# Side-chain swaps in a nanobody against an eCIS core domain protein

The site on this target, an eCIS core domain-containing protein from Chitinophagaceae, poses a mixed chemical problem. Small nonpolar side chains and a tryptophan lie among acidic residues and backbone groups, so a binder has to cover greasy surface without stranding polar atoms away from water. The binder here is a 116-residue nanobody. All structures and binding outcomes below are predicted, and none has been measured.

Target sequence: MEKIKVRIHEKSLLALLAAKRLKVPAVAMVIGDTIHLHGVSKEIFLADAAWVRHEVCHVRQYRQWGLWAFLYHYFREYLRNGYVNNSFEVAARAAESDPAMLEGVEIH

Starting nanobody: EVQLVESGGGLVQPGRSLTLSCAASGFAFSLYIMGWYRQAPGKQRELVAAIFNKKTDYADSVKGRFTISRDNAKNSIYLQMNSLRPEDTALYYCAAWHRSDYEVYWGQGTQVTVSS

The predicted pose of the binder on its target:
């Protein structure tokens, strides 16, 4: 069984910029197979299983669509429906309670 | 309604200790990451310490001197501040944030002044 390898990038500049744009103290942001963190340590993030599942759901979405196609469709959904009703975000919130989300996933 | 009420601030001499408390209500306390932030005059608000599920994180400037703790039964967090320095002078805020929605709740703040 092929494992999905997920990386965590602490103190990420990209996540910092996202946090400033969103006006929040902490952000986890997925690009490809990497979860970018700002304002929260890897240890705190990993202690929150629902949050980990949420972000891993985005990793799975990137794998399903490919990097550029996912970004295109994500922003199209964002412009049409906003953040809360973005179908990719709706799916990620549903994933928070799905213990199978982390099956076959290695987090580095 | 969400409420975060800080207490325990005051004027203290360098080298002394203070304990800050934050009592929370109006949300599912155990599900939130809790933290202490501070803002000195003319500076940006910065994270001091955070806690979730017995894991803690500290700003480099306070490691070894400050300790965050959490009591879910009392819906409270605490900040034990030892070996206080003039540079620790700031308005200290309790914060709670929801991990998946990036909602942040802030207290009104409690002033800590470290001066001779």
């Amino acid at each position: 069984m092929e494992k999905i390898k997920v990386r965590i990038h602490e103190k990420s500049l990209l996540a910092l910029l996202a946090a400033k744009r969103l006006k929040v103290p902490a952000v986890a942001m997925v690009i490809g197979d990497t979860i970018h963190l700002h304002g929260v340590s890897k240890e705190i993030f990993l202690a929150d299983a629902a949050w980990v599942r949420h972000e891993v759901c985005h990793v799975r979405q990137y794998r399903q669509w490919g990097l550029w196609a996912f970004l295109y469709h994500y922003f199209r959904e964002y412009l049409r429906n906003g953040y809360v009703n973005n179908s990719f975000e709706v799916a990620a919130r549903a994933a928070e309670s799905d213990p199978a989300m982390l099956e076959g996933v290695e987090i580095h | 309604e969400v409420q975060l009420v800080e207490s325990g601030g005051g004027l203290v001499q360098p080298g002394r200790s203070l304990t800050l408390s934050c009592a929370a209500s109006g949300f599912a306390f155990s599900l939130y990451i809790m933290g202490w932030y501070r803002q000195a005059p003319g500076k940006q608000r910065e994270l001091v310490a955070a806690i979730f599920n017995k894991k803690t994180d500290y700003a480099d400037s306070v490691k070894g001197r400050f300790t965050i703790s959490r009591d879910n039964a009392k819906n409270s967090i605490y900040l034990q501040m030892n070996s206080l320095r003039p540079e620790d002078t700031a308005l200290y805020y309790c914060a709670a944030w929801h991990r998946s929605d990036y909602e942040v709740y802030w207290g009104q703040g409690t002033q800590v002044t470290v001066s001779s």

Numbering runs sequentially along each chain and follows no antibody scheme. Each trial is compared with the baseline, the best design up to that point.

## Trial 1: T56S

T56S, in CDR2, is disfavored by the calculation. The threonine only grazes target E43 and I44, yet the serine variant cannot be placed reliably on the target. Such light contacts do not explain the result, though the branched side chain may help shape the loop. The starting design remains the baseline.

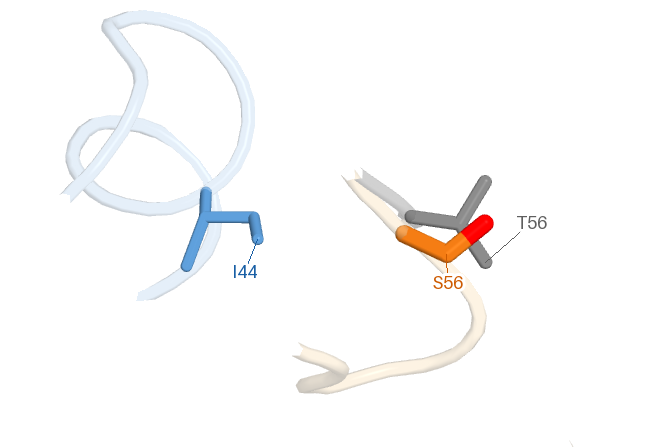
T56S beside target I44, with the old side chain in gray, the new one in orange and target residues in blue. Here and below, any dashes link polar atoms that lie close in one sampled model; the text counts only contacts that most of the models share.

## Trial 2: Y102L

The CDR3 swap Y102L is strongly disfavored. Tyrosine rests against target V24 and V27 and hydrogen bonds to the backbone of A28. Leucine gives no dependable bound model. It is nonpolar but lacks both the ring and the hydroxyl, and either loss could matter.

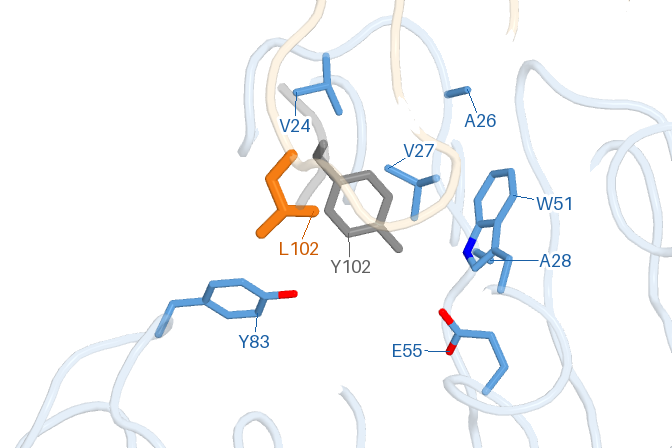
Y102L laid onto the baseline pose, near target V24, V27 and A28.

## Trial 3: Y102I

With Y102I, the calculation again comes down heavily against the variant. Its placement is uncertain, leaving no clear substitute for the tyrosine contacts with target V24, V27 and A28. Since both aliphatic shapes fare poorly, hydrophobicity alone seems insufficient here.

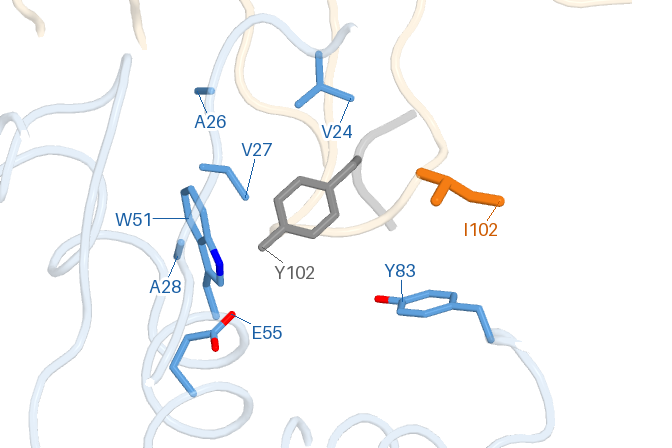
Y102I among target V24, A26, V27 and A28.

## Trial 4: N53V

N53V, in CDR2, is disfavored. The asparagine hydrogen bonds to the backbone of target A47, while the valine variant has no well-defined binding mode. A valine side chain cannot form hydrogen bonds, which plausibly leaves that backbone group without its partner.

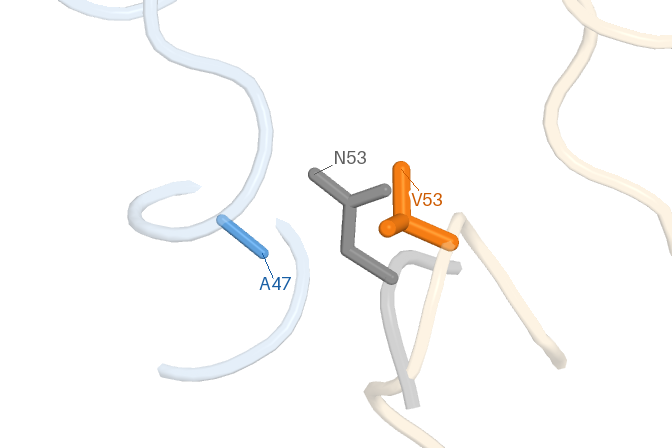
N53V next to target A47.

## Trial 5: D57L

For D57L, also in CDR2, the calculation favors the baseline. Aspartate lies against target S41, and the leucine complex is too uncertain to interpret. A larger, greasy side chain may be a poor neighbor for this small polar loop residue.

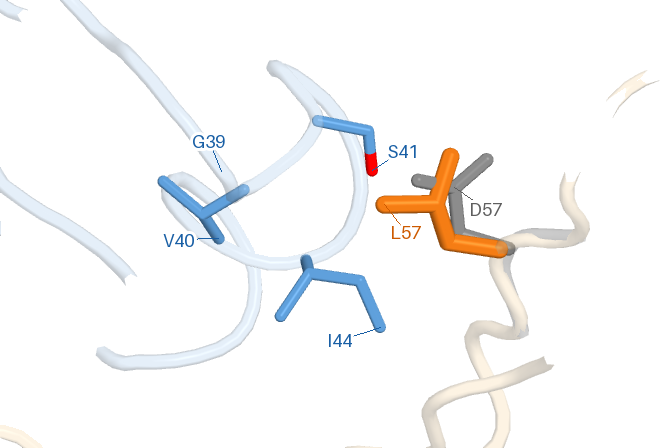
D57L overlaid on the baseline pose, with target G39, V40, S41 and I44.

## Trial 6: F52M

F52M comes out disfavored. This CDR2 phenylalanine spans I44, A47 and D48 of the target, whereas methionine yields no trustworthy arrangement. A rigid, flat ring probably covers this surface better than a flexible chain.

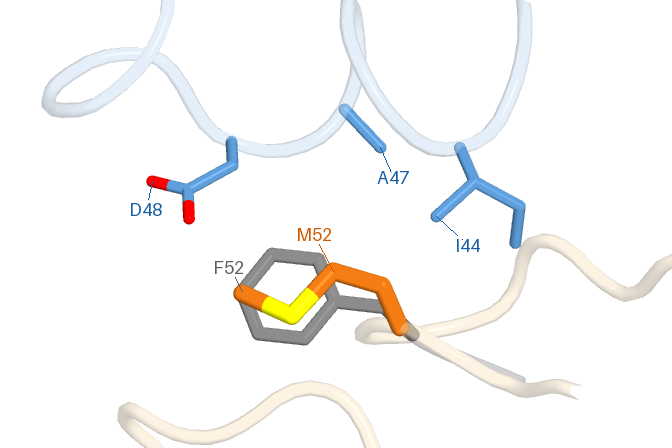
F52M facing target I44, A47 and D48.

## Trial 7: I33L + N53D

The pair I33L + N53D is disfavored by the calculation. In the baseline, I33 of CDR1 touches target I44 and W51, and binder N53 bonds to the target A47 backbone. The variant has no settled position. Leucine moves a branch point and aspartate removes a hydrogen-bond donor, but their effects cannot be separated.

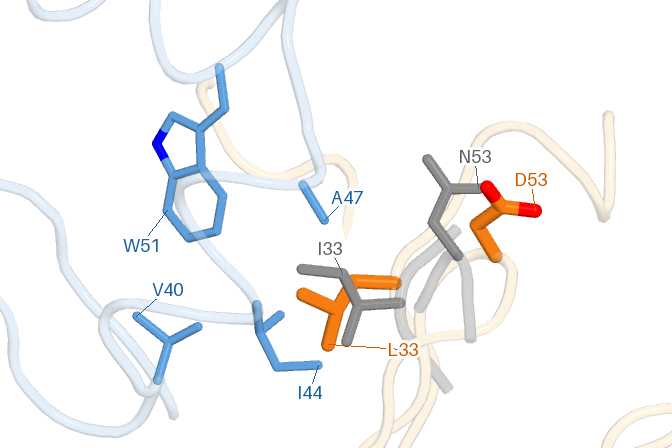
I33L + N53D with target V40, I44, A47 and W51.

## Trial 8: R99K

R99K, in CDR3, is disfavored by a wide margin. Arginine forms a salt bridge with target D48 and lies against W51. Lysine keeps the charge but produces no reliable complex, suggesting that the flat shape or hydrogen-bonding pattern of arginine supplies something that charge alone does not.

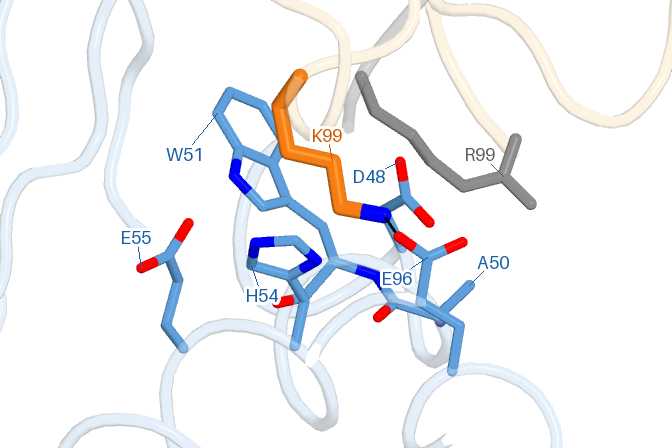
R99K near target D48, W51 and E96.

## Trial 9: K55N + R99K

Together, K55N + R99K are strongly disfavored. The swaps replace a CDR2 lysine touching target A47 and the arginine engaging D48 and W51, and the resulting contacts are unresolved. R99K is already very costly alone, so this says little about K55N. The baseline is still the starting design.

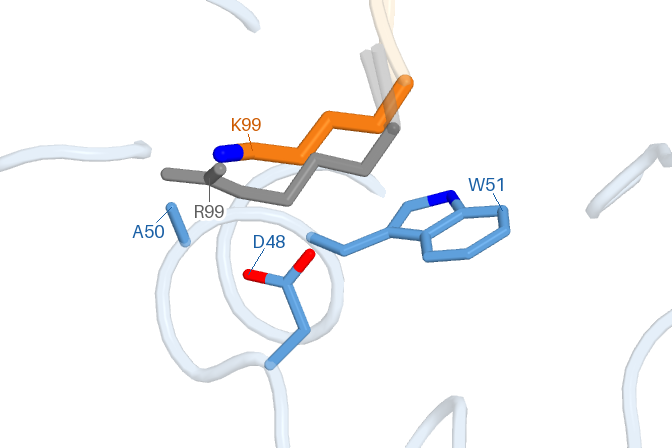
The R99K swap of this pair, beside target D48, A50 and W51.

## Trial 10: R99H

R99H is favored by the calculation and enters the baseline. The salt bridge to target D48 disappears. Histidine keeps the contact with W51, adds contacts with A50 and E96, and hydrogen bonds to E96. Arginine and histidine both offer a planar, nitrogen-bearing group that lysine lacks, and the compact ring may fit better between the target's tryptophan and glutamate.

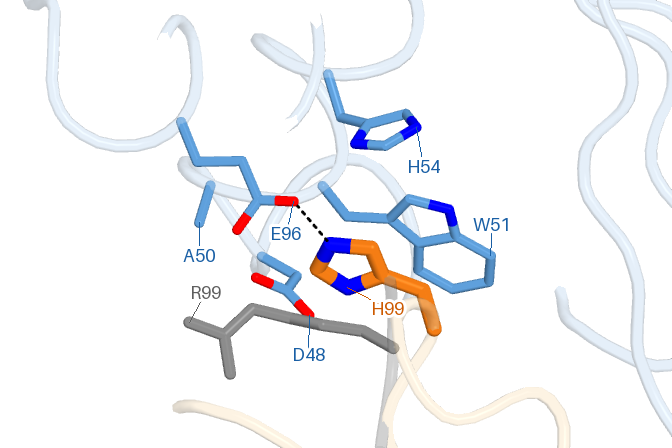
R99H among target D48, A50, W51 and E96.

## Trial 11: F52T

On the new baseline, F52T is sharply disfavored. The phenylalanine here covers target A47 and D48, and with threonine no convincing bound structure emerges. The short side chain probably cannot span that surface. Like the methionine result, this points to a preference for the ring.

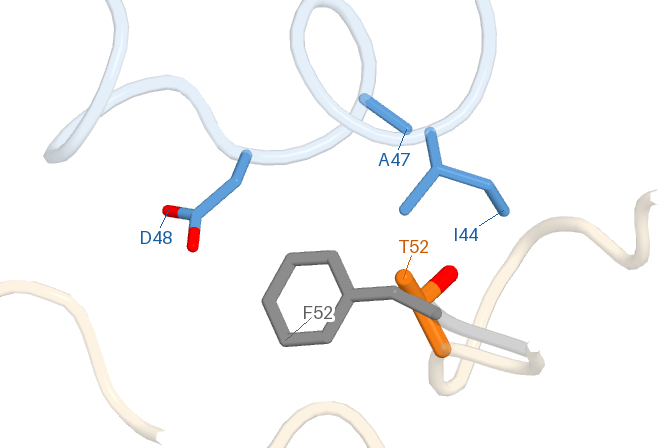
F52T opposite target I44, A47 and D48.

## Trial 12: K54G + K55A

The CDR2 pair K54G + K55A is favored, and both swaps carry forward. Position 54 has no persistent target contact before or after. At position 55, lysine touches target A47, whereas alanine sits against I44. The methyl group may suit that nonpolar neighbor, and glycine may ease the turn of the loop, but neither swap can be credited alone.

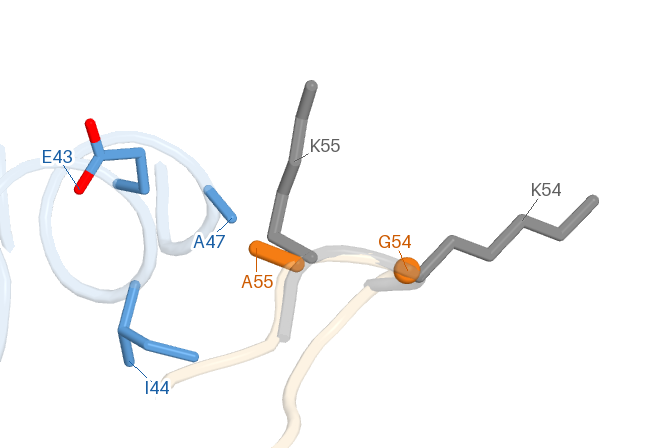
K54G + K55A near target E43, I44 and A47.

## Trial 13: W97F

W97F, in CDR3, is strongly favored and joins the baseline. Tryptophan contacts target A26, while the smaller phenylalanine meets both A26 and W51.

Binder Y102 responds too. In the preceding baseline it touches target Y83 and lacks its original contacts with V27 and A28. Now it leaves Y83, settles against A26 and V27, and recovers the hydrogen bond to the A28 backbone. The smaller ring may let CDR3 seat better as a whole.

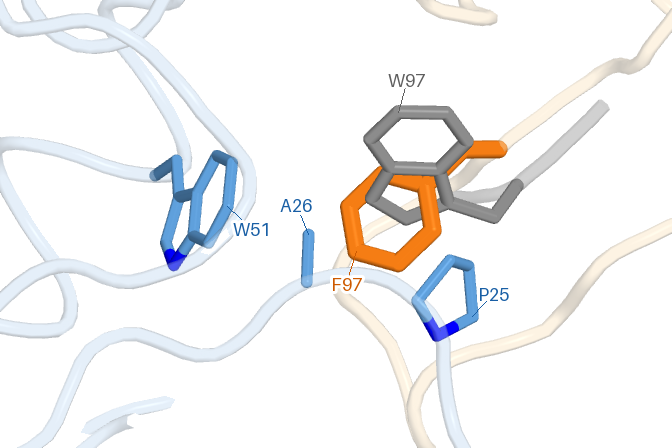
W97F with target P25, A26 and W51.

## Trial 14: Y102L

Repeated on this baseline, Y102L is disfavored. Tyrosine contacts target L22, V24, A26 and V27 and bonds to the A28 backbone. Leucine gives up all of these and touches Y83 instead. This supports the inference that the patch suits a ring tipped with a polar group.

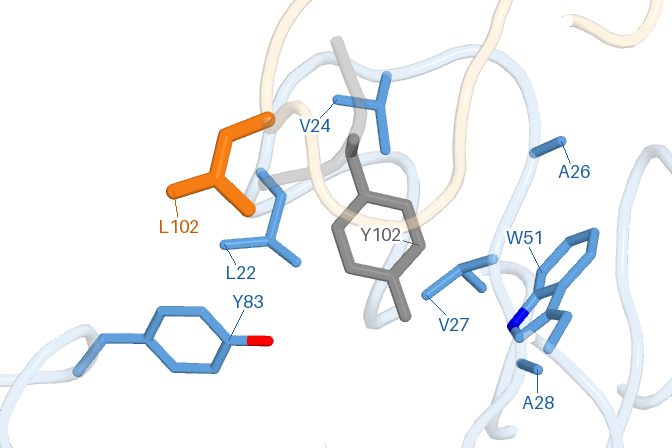
Y102L amid target L22, V24, V27, A28 and Y83.

## Trial 15: F97K

F97K is less favored than the baseline. Lysine still reaches target A26 and W51, but binder Y102 loses V24, A26 and V27 and picks up Y83. A contact from binder F52 to target I44 and a hydrogen bond from binder H99 to target D48 appear without making up the difference. Phenylalanine may therefore matter partly through how it positions the tyrosine.

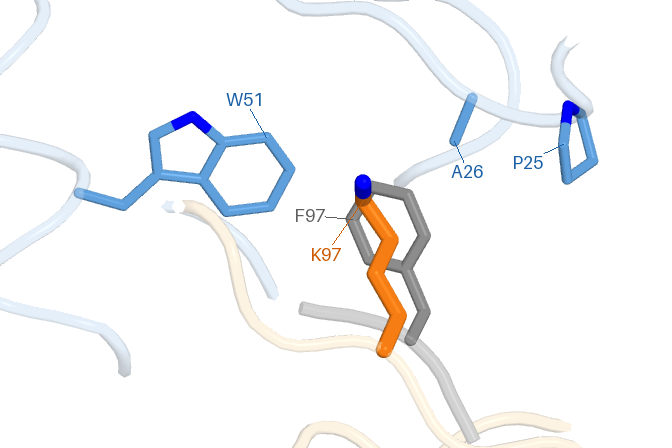
F97K beside target P25, A26 and W51.

## Trial 16: I33L + D57G

I33L + D57G is heavily disfavored, and the baseline stands. Leucine keeps target I44 but loses W51, while glycine gives up S41 and only brushes I44. Binder Y102 also loses target A26. New contacts from binder A55, F97 and H99 to target E43, P25 and H54, respectively, do not compensate. Either swap, or both, could account for the decline.

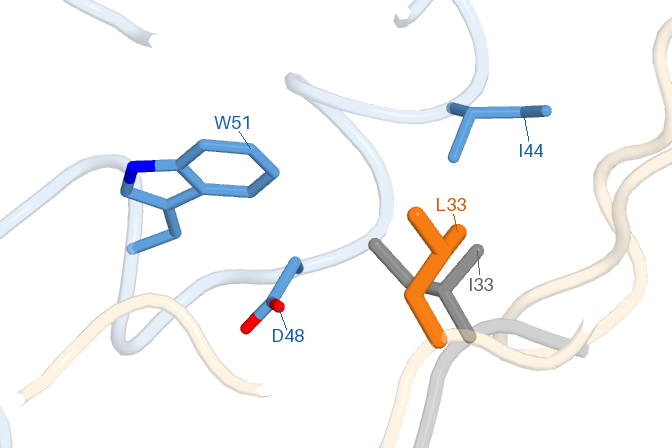
The I33L swap of this pair, with target I44, D48 and W51.

## The best design

The best design comes from trial 13 and carries K54G + K55A + W97F + R99H. The calculation strongly favors it over the start and models its interface with confidence.

Final nanobody: EVQLVESGGGLVQPGRSLTLSCAASGFAFSLYIMGWYRQAPGKQRELVAAIFNGATDYADSVKGRFTISRDNAKNSIYLQMNSLRPEDTALYYCAAFHHSDYEVYWGQGTQVTVSS

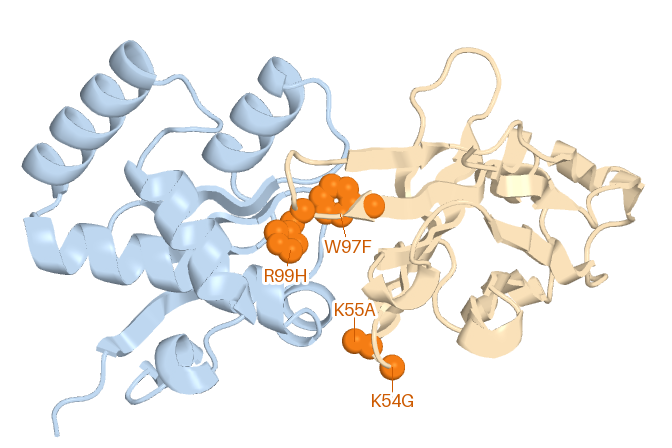
The whole final complex, with the target in pale blue, the binder in pale orange and side chains that differ from the start as orange spheres.

## What this target wants from a binder

In CDR3, the predictions favor rings of particular sizes. Binder Y102 covers the nonpolar target patch from L22 to V27 and bonds to the A28 backbone. At binder position 97, phenylalanine lies against target A26 and W51 and is preferred to tryptophan or lysine. At 99, histidine meets target A50, W51 and E96 and is preferred even to a salt-bridging arginine.

In CDR2, they favor an aromatic F52 over target A47 and D48, a hydrogen-bonding N53 at the A47 backbone, and a polar D57 beside S41. Binder G54 and A55, taken together, are preferred to lysines. Binder I33 contacts target I44 and W51, though its replacement is tested only in pairs. Binder Y37, V104 and W106 gather around target P25 and are never varied.

The predictions argue against aliphatic residues at binder position 102, lysine at 97 or 99, methionine or threonine at 52, valine at 53 and leucine at 57. Preserving charge or hydrophobicity is not enough in these models, where side-chain shape and hydrogen-bond placement also appear to count.